# Antibody mutations against a 2Fe-2S iron-sulfur cluster-binding protein from Algiphilus sp.

Target: MGKVIFIEADGNSRCLEAAEGQNLMQCAVDHLLPGIAGDCGGCCSCATCHAYVDPGWLAAAGVAGEEEQLMIEGAIEPQPNSRLLCQITMSKALDGVVIHLPEPAL

Starting Fv, with heavy (HC) and light (LC) chains each numbered sequentially: VH: QVQLQQSGDDLVKPGASVKLSCKASGYTFTYYSMDWIKQRPGQGLEWIGRIEILIRRIYYNEIFKGKATLTVDISSSTAYIQLSSLSSEDSAVYFCARGVSPTMGLDYWGQGTSVTVSS VL: DIQMTQSPASLSASVGETVTITCRTSGDNDFFLAWYQQKQGKSPQLLVYNADKLEDGVPSRFSGSGSVTQYTLKISSLQPEDFGNYYCQHTLGMILTFGGGTKVEIK

All structures and outcomes here are computed predictions that have not been verified by measurement.

## Step 1: HC Y31->L, R56->Y, T103->A

All three original residues make only glancing contact: HC Y31 with target P55, HC R56 with target Q79, and HC T103 with target I5, W57 and V98. The modelled interaction gets much weaker, and the variant has no reliable pose. Such faint contacts do not explain the loss.

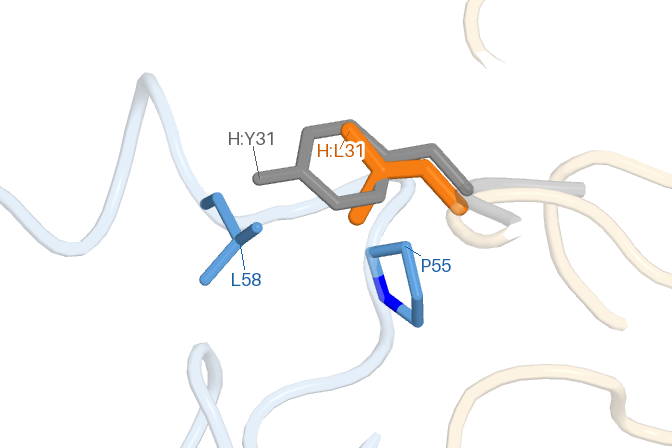
HC Y31->L overlaid on the earlier pose near target P55 and L58, with the old side chain gray, the new one orange and target residues blue. These views use one predicted model apiece and draw its polar contacts as dashes; the text counts only contacts that most of the models share.

## Step 2: LC F31->E, M94->H

LC F31 grazes target K3, while LC M94 rests against target I7, G11 and H100 and forms a backbone-to-backbone hydrogen bond with G11. The pair is predicted to be very damaging, leaving the binding mode uncertain. Both mutations trade hydrophobic side chains for polar ones, and either could be responsible.

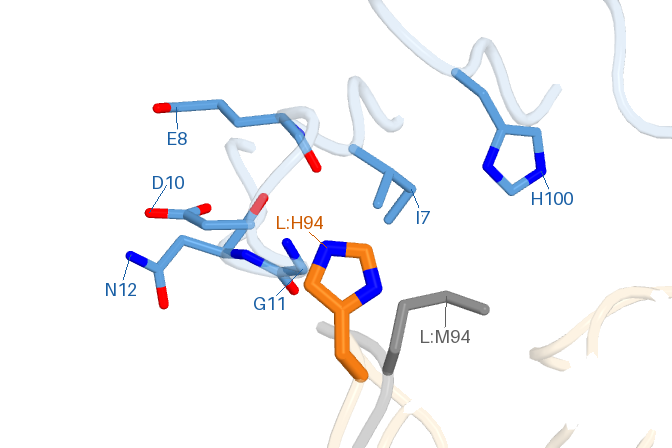
LC M94->H overlaid on the earlier pose near target I7, G11 and H100.

## Step 3: HC L54->I, S101->L; LC M94->T

HC L54 lies against target P55, P80 and N81, HC S101 brushes target D54, W57 and V98, and LC M94 covers target I7, G11 and H100. This set is computed to be strongly unfavorable, with no dependable pose. Branching near the backbone at HC 54 or LC 94 may fit poorly, as may leucine beside the target's acidic D54.

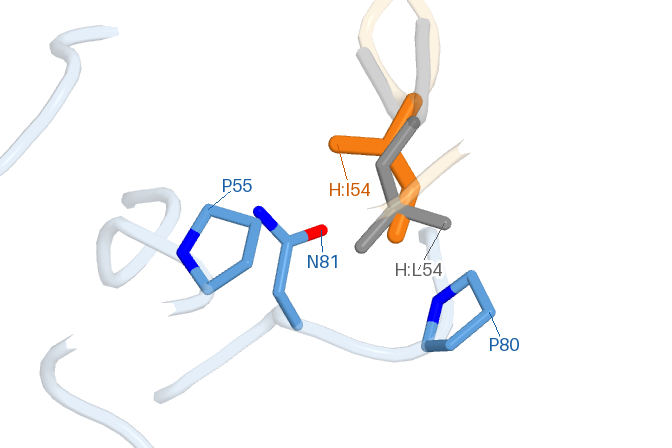
HC L54->I with target P55, P80 and N81.

## Step 4: LC L92->K, M94->A, I95->R

LC L92 skims target S13, LC M94 holds the contacts described above, and LC I95 has no steady partner. Together the mutations are predicted to improve binding, and the variant becomes the current lead.

LC A94 gives up target I7 and H100 but keeps its packing and backbone bond with G11. LC R95 hydrogen-bonds to the target D10 backbone, LC K92 grazes target G11 and S13, and HC Y59 gains a bond to the target A9 backbone. Better polar anchoring on this acidic turn plausibly outweighs the lost packing, though no single mutation can be credited.

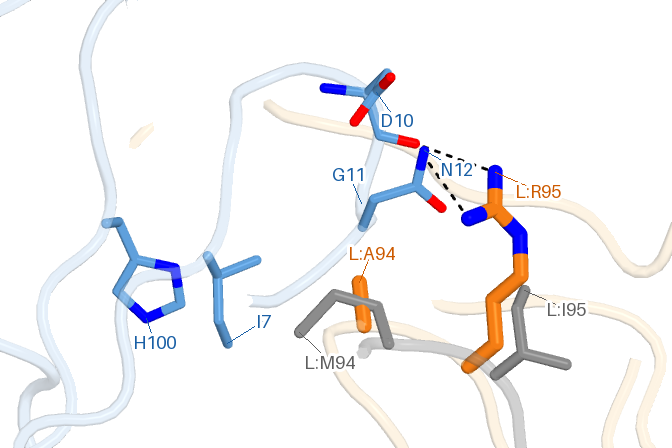
LC M94->A and I95->R near target I7, D10, G11 and H100.

## Step 5: HC Y59->Q, S101->T

In the current lead, HC Y59 lies on target D10 and G11 and bonds to the A9 backbone, while HC S101 hydrogen-bonds to target D54. The modelled interaction gets weaker. HC Q59 keeps the A9 bond but loses the packing, and HC T101 only brushes target D54 and W57. Either loss could matter, and new packing of HC L54 on target P55 does not compensate.

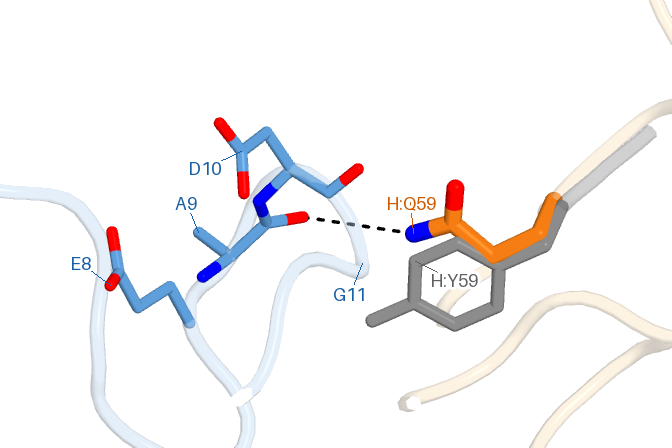
HC Y59->Q beside target E8, A9, D10 and G11.

## Step 6: HC Y59->M; LC D30->R

HC Y59 covers the target's A9–G11 turn, and LC D30 hydrogen-bonds to target S13 and leans on C15. Replacing both is predicted to impair binding severely, and no credible pose emerges. Methionine lacks tyrosine's ring and hydroxyl, while arginine reverses aspartate's charge, so two anchors may fail together.

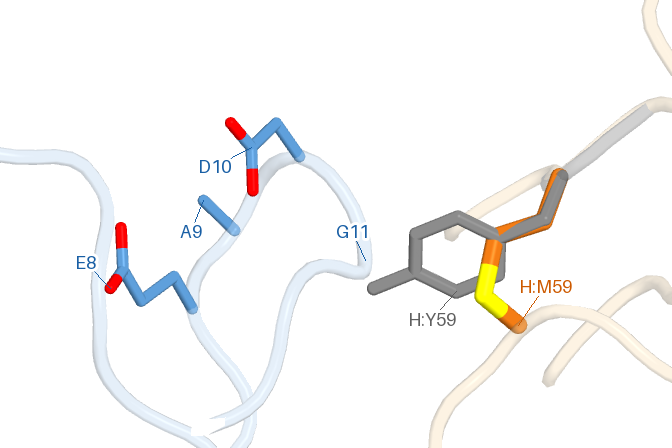
HC Y59->M overlaid on the earlier pose beside target E8, A9, D10 and G11.

## Step 7: HC I55->Y, R56->Y; LC R95->H

HC I55 nestles against target Y52 and H100, HC R56 grazes target Q79, and LC R95 bonds to the target D10 backbone. The combination is computed to be highly unfavorable and has no settled pose. Adjacent tyrosines may crowd the site, and histidine lacks arginine's reach.

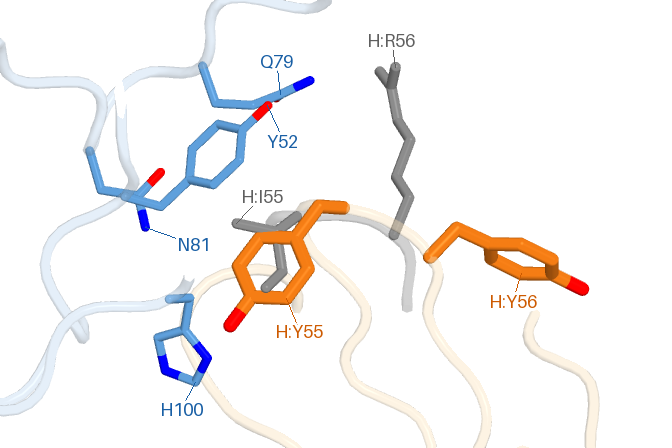
HC I55->Y and R56->Y near target Y52, Q79, N81 and H100.

## Step 8: HC V100->L, S101->T

HC V100 lightly touches target D54 and G56, and HC S101 hydrogen-bonds to D54. The modelled interaction gets stronger, making this the current lead.

HC L100 packs against target G56, HC T101 preserves the D54 bond, and HC Y31 now settles on target P55 and L58. Leucine's extra length probably helps it reach the surface left open by glycine. Since the same threonine appears in step 5, that step's loss may owe more to HC Y59->Q.

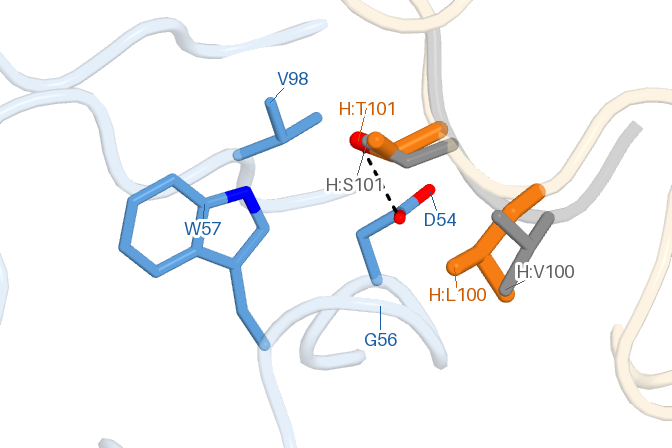
HC V100->L and S101->T near target D54, G56, W57 and V98.

## Step 9: HC Y59->S; LC K92->H

HC Y59 spans target A9, D10 and G11, while LC K92 just reaches target G11 and S13. The change is predicted to be severely damaging, with no trustworthy pose. Serine keeps a hydroxyl but is probably too short to cover the turn; losing the lysine's charge may also contribute.

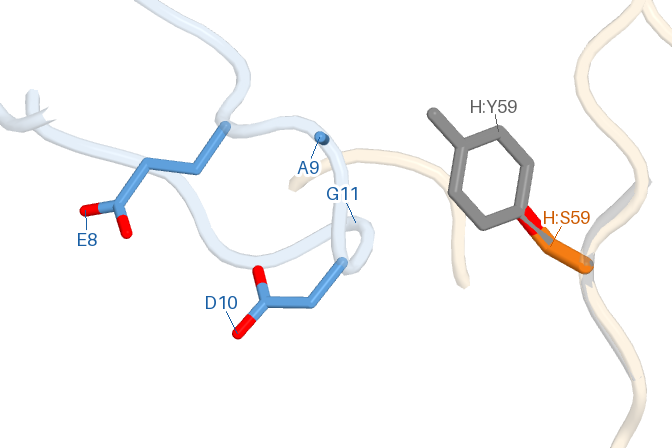
HC Y59->S overlaid on the earlier pose beside target E8, A9, D10 and G11.

## Step 10: HC T28->D, T103->G

Neither threonine has a lasting target contact in the current lead. The pair is predicted to be advantageous and is carried forward as the current lead. The new residues have no steady partners either, so contacts do not explain the gain. Glycine might let CDR-H3 adopt a more suitable shape.

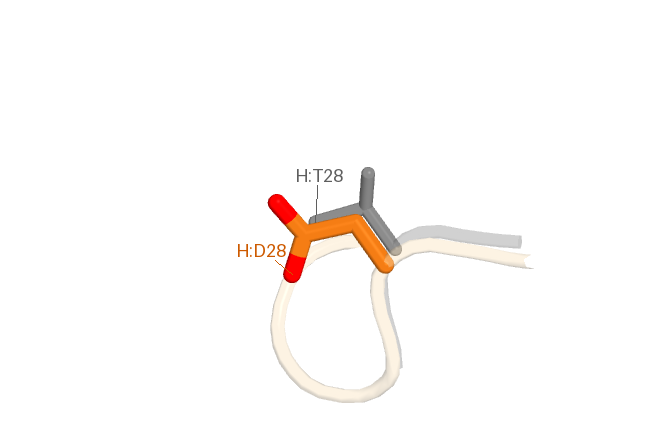
HC T28->D, with no target residue close enough to be drawn.

## Step 11: HC E52->L, I55->L; LC T91->Q

HC E52 sits near the like-charged target D54, HC I55 meets target Y52 and H100, and LC T91 has no regular contact. The set is predicted to be tolerated, without displacing the current lead. HC L55 keeps isoleucine's partners, HC L52 grazes target H100, and LC Q91 finds none. Removing the charge pairing brings no evident benefit, suggesting that it costs little.

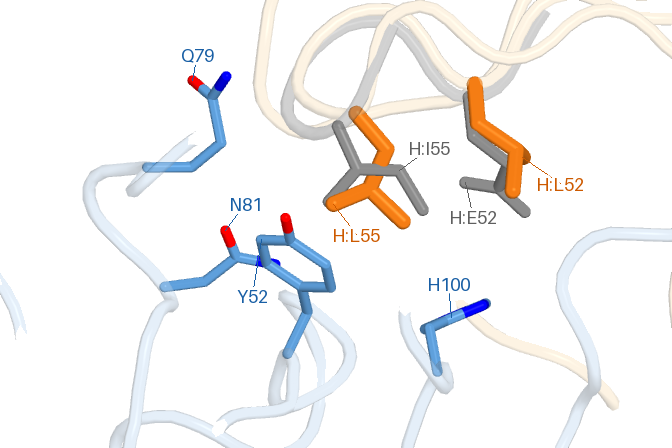
HC I55->L and E52->L near target Y52, Q79, N81 and H100.

## Step 12: HC E52->L; LC N29->V, E55->A

HC E52 neighbors target D54, whereas LC N29 and E55 make no steady target contact. These mutations are computed to be unfavorable. HC L52 again brushes target H100 and the new LC residues gain no partners, but LC D30 and the LC G93 backbone both lose their hydrogen bonds to target S13. An indirect shift of the LC loops is a plausible cause.

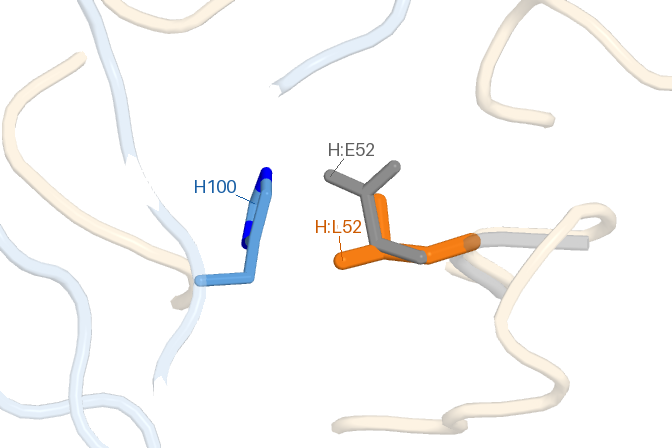
HC E52->L beside target H100.

## Step 13: HC Y59->I, P102->Q

HC Y59 now rests on target D10 and G11 without the A9 bond, and HC P102 skims target I7 and D54. The modelled interaction gets far weaker. Yet HC I59 keeps tyrosine's partners, HC Q102 packs against target I7 and V98, LC R95 gains a bond to target N12, and HC E52 no longer crowds target D54. The contacts do not account for this result; the tyrosine's flat ring or the proline's rigidity may matter.

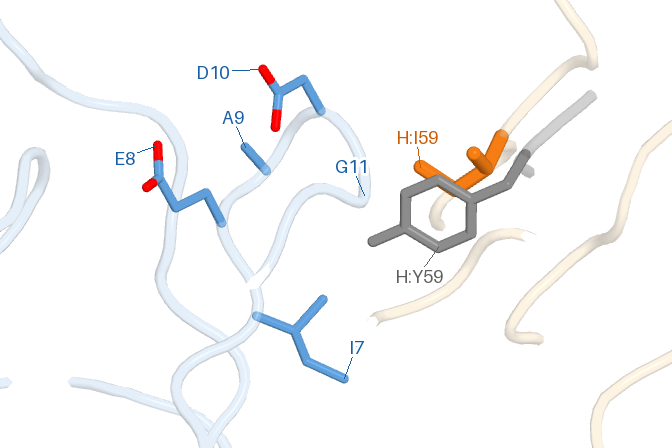
HC Y59->I near target I7, A9, D10 and G11.

## Step 14: HC I55->L, M104->D; LC T91->Q

HC I55 sits against target Y52 and H100, while HC M104 and LC T91 lack persistent contacts. Predicted binding is essentially unchanged, and the current lead stays. HC L55 again keeps both partners, and HC D104 and LC Q91 acquire none. HC L100 adds packing on target P55 and the HC E52 charge pairing disappears, without net benefit. Leucine appears a workable substitute at HC 55.

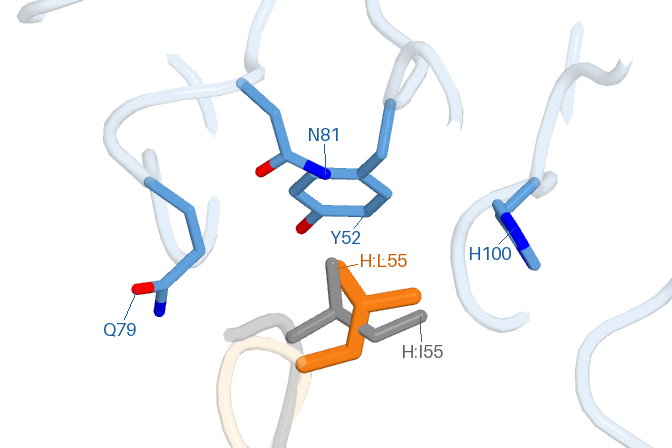
HC I55->L near target Y52, Q79, N81 and H100.

## Step 15: HC I55->S; LC A94->M

HC I55 contacts the rings of target Y52 and H100, and LC A94 packs and backbone-bonds with target G11. This pair is predicted to impair binding. HC S55 loses both rings and only grazes target Q79. LC M94 regains target I7 and H100 while keeping G11, HC L100 picks up target P55, and the HC E52 charge pairing goes. Lost hydrophobic bulk at HC 55 is the likeliest cause, although methionine may contribute.

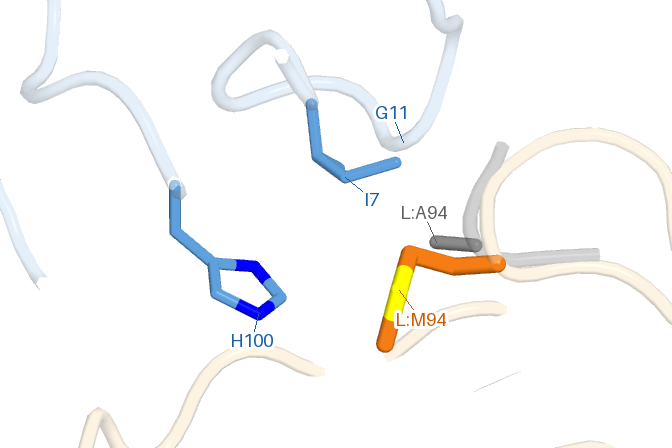
LC A94->M with target I7, G11 and H100.

## Step 16: HC E52->L, I55->L; LC N29->V

HC E52 lies close to target D54, HC I55 abuts target Y52 and H100, and LC N29 has no consistent partner. The result is computed to be strongly unfavorable. The leucines make the same contacts as in step 11 and LC V29 makes none, but LC D30 loses its bond to target S13, as in step 12. This points to LC N29->V, perhaps because asparagine supports the shape of CDR-L1, though step 11 also carries LC T91->Q.

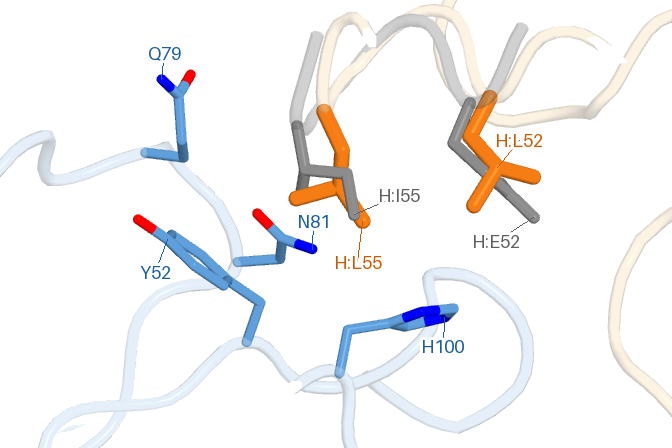
HC I55->L and E52->L with target Y52, Q79, N81 and H100.

## Step 17: HC Y31->F; LC A94->L, R95->K

HC Y31 lies on target P55 and L58, LC A94 on target G11, and LC R95 bonds to the target D10 backbone. The modelled interaction weakens. HC F31 keeps tyrosine's partners. LC L94 reaches target I7 and H100 and retains the G11 backbone bond, but stops packing on G11, while LC K95 has no steady contact. Lysine apparently cannot replace arginine's hydrogen bonding here, and extra bulk at LC 94 does not offset that.

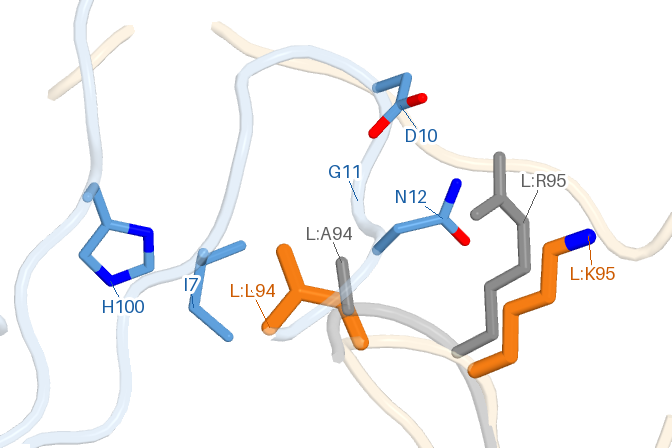
LC A94->L and R95->K near target I7, D10, G11 and H100.

## Step 18: HC Y59->H; LC D30->W, F31->Y

HC Y59 covers target D10 and G11. LC D30 hydrogen-bonds to target S13 and, through backbone, to K3, while LC F31 packs against target I5 and V98. The mutations are predicted to be damaging. HC H59 only skims target E8 through G11, and LC W30 and Y31 hold no steady contacts. A new bond from LC R95 to target N12 seems too little to repay these losses.

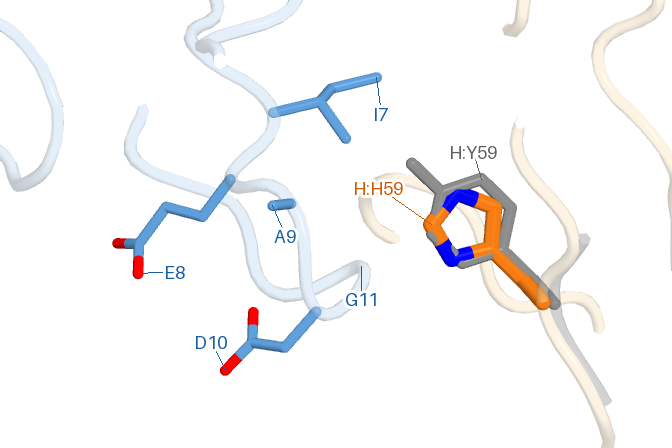
HC Y59->H near target E8, A9, D10 and G11.

## The resulting design

The best design is the lead from step 10, carrying HC T28->D, V100->L, S101->T and T103->G with LC L92->K, M94->A and I95->R. It is predicted to bind far better than the start, with a confidently modelled interface.

Final sequence: VH: QVQLQQSGDDLVKPGASVKLSCKASGYDFTYYSMDWIKQRPGQGLEWIGRIEILIRRIYYNEIFKGKATLTVDISSSTAYIQLSSLSSEDSAVYFCARGLTPGMGLDYWGQGTSVTVSS VL: DIQMTQSPASLSASVGETVTITCRTSGDNDFFLAWYQQKQGKSPQLLVYNADKLEDGVPSRFSGSGSVTQYTLKISSLQPEDFGNYYCQHTKGARLTFGGGTKVEIK

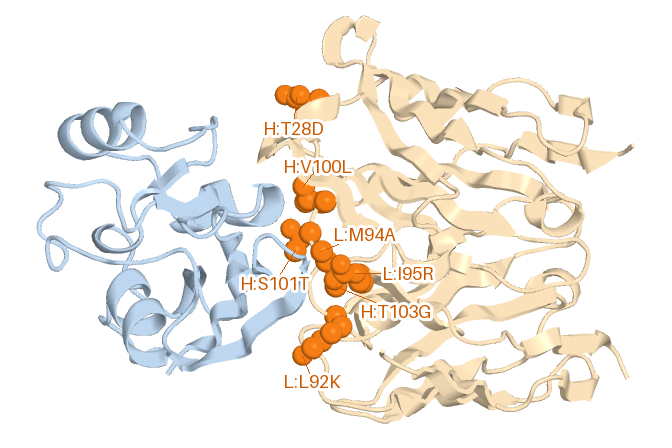
The final complex, with the target pale blue, the binder pale orange and side chains that differ from the start as orange spheres.

## What this target wants

Around the target's A9–S13 stretch, the predictions favor backbone hydrogen bonds and close packing: alanine at LC 94 against G11, arginine at LC 95 reaching D10, and tyrosine at HC 59 over both. LC D30 and G93 hold target S13, while HC R57, never varied, packs on target A9 and bonds to the L101 backbone.

Elsewhere they favor hydrophobic side chains: isoleucine or leucine at HC 55 for target Y52 and H100, leucine at HC 54 for target P80 and N81, leucine at HC 100 for target G56, an aromatic at HC 31 for target P55 and L58, and phenylalanine at LC 31 for target I5 and V98. A small hydroxyl side chain at HC 101 suits target D54.

They disfavor replacing HC Y59, LC D30 or LC R95, putting serine or tyrosine at HC 55, and introducing LC N29->V. Enlarging LC A94 or removing the charge at HC 52 shows no predicted benefit. Because every step combines mutations, these preferences remain inferences, best supported where a pattern recurs, as at HC 59.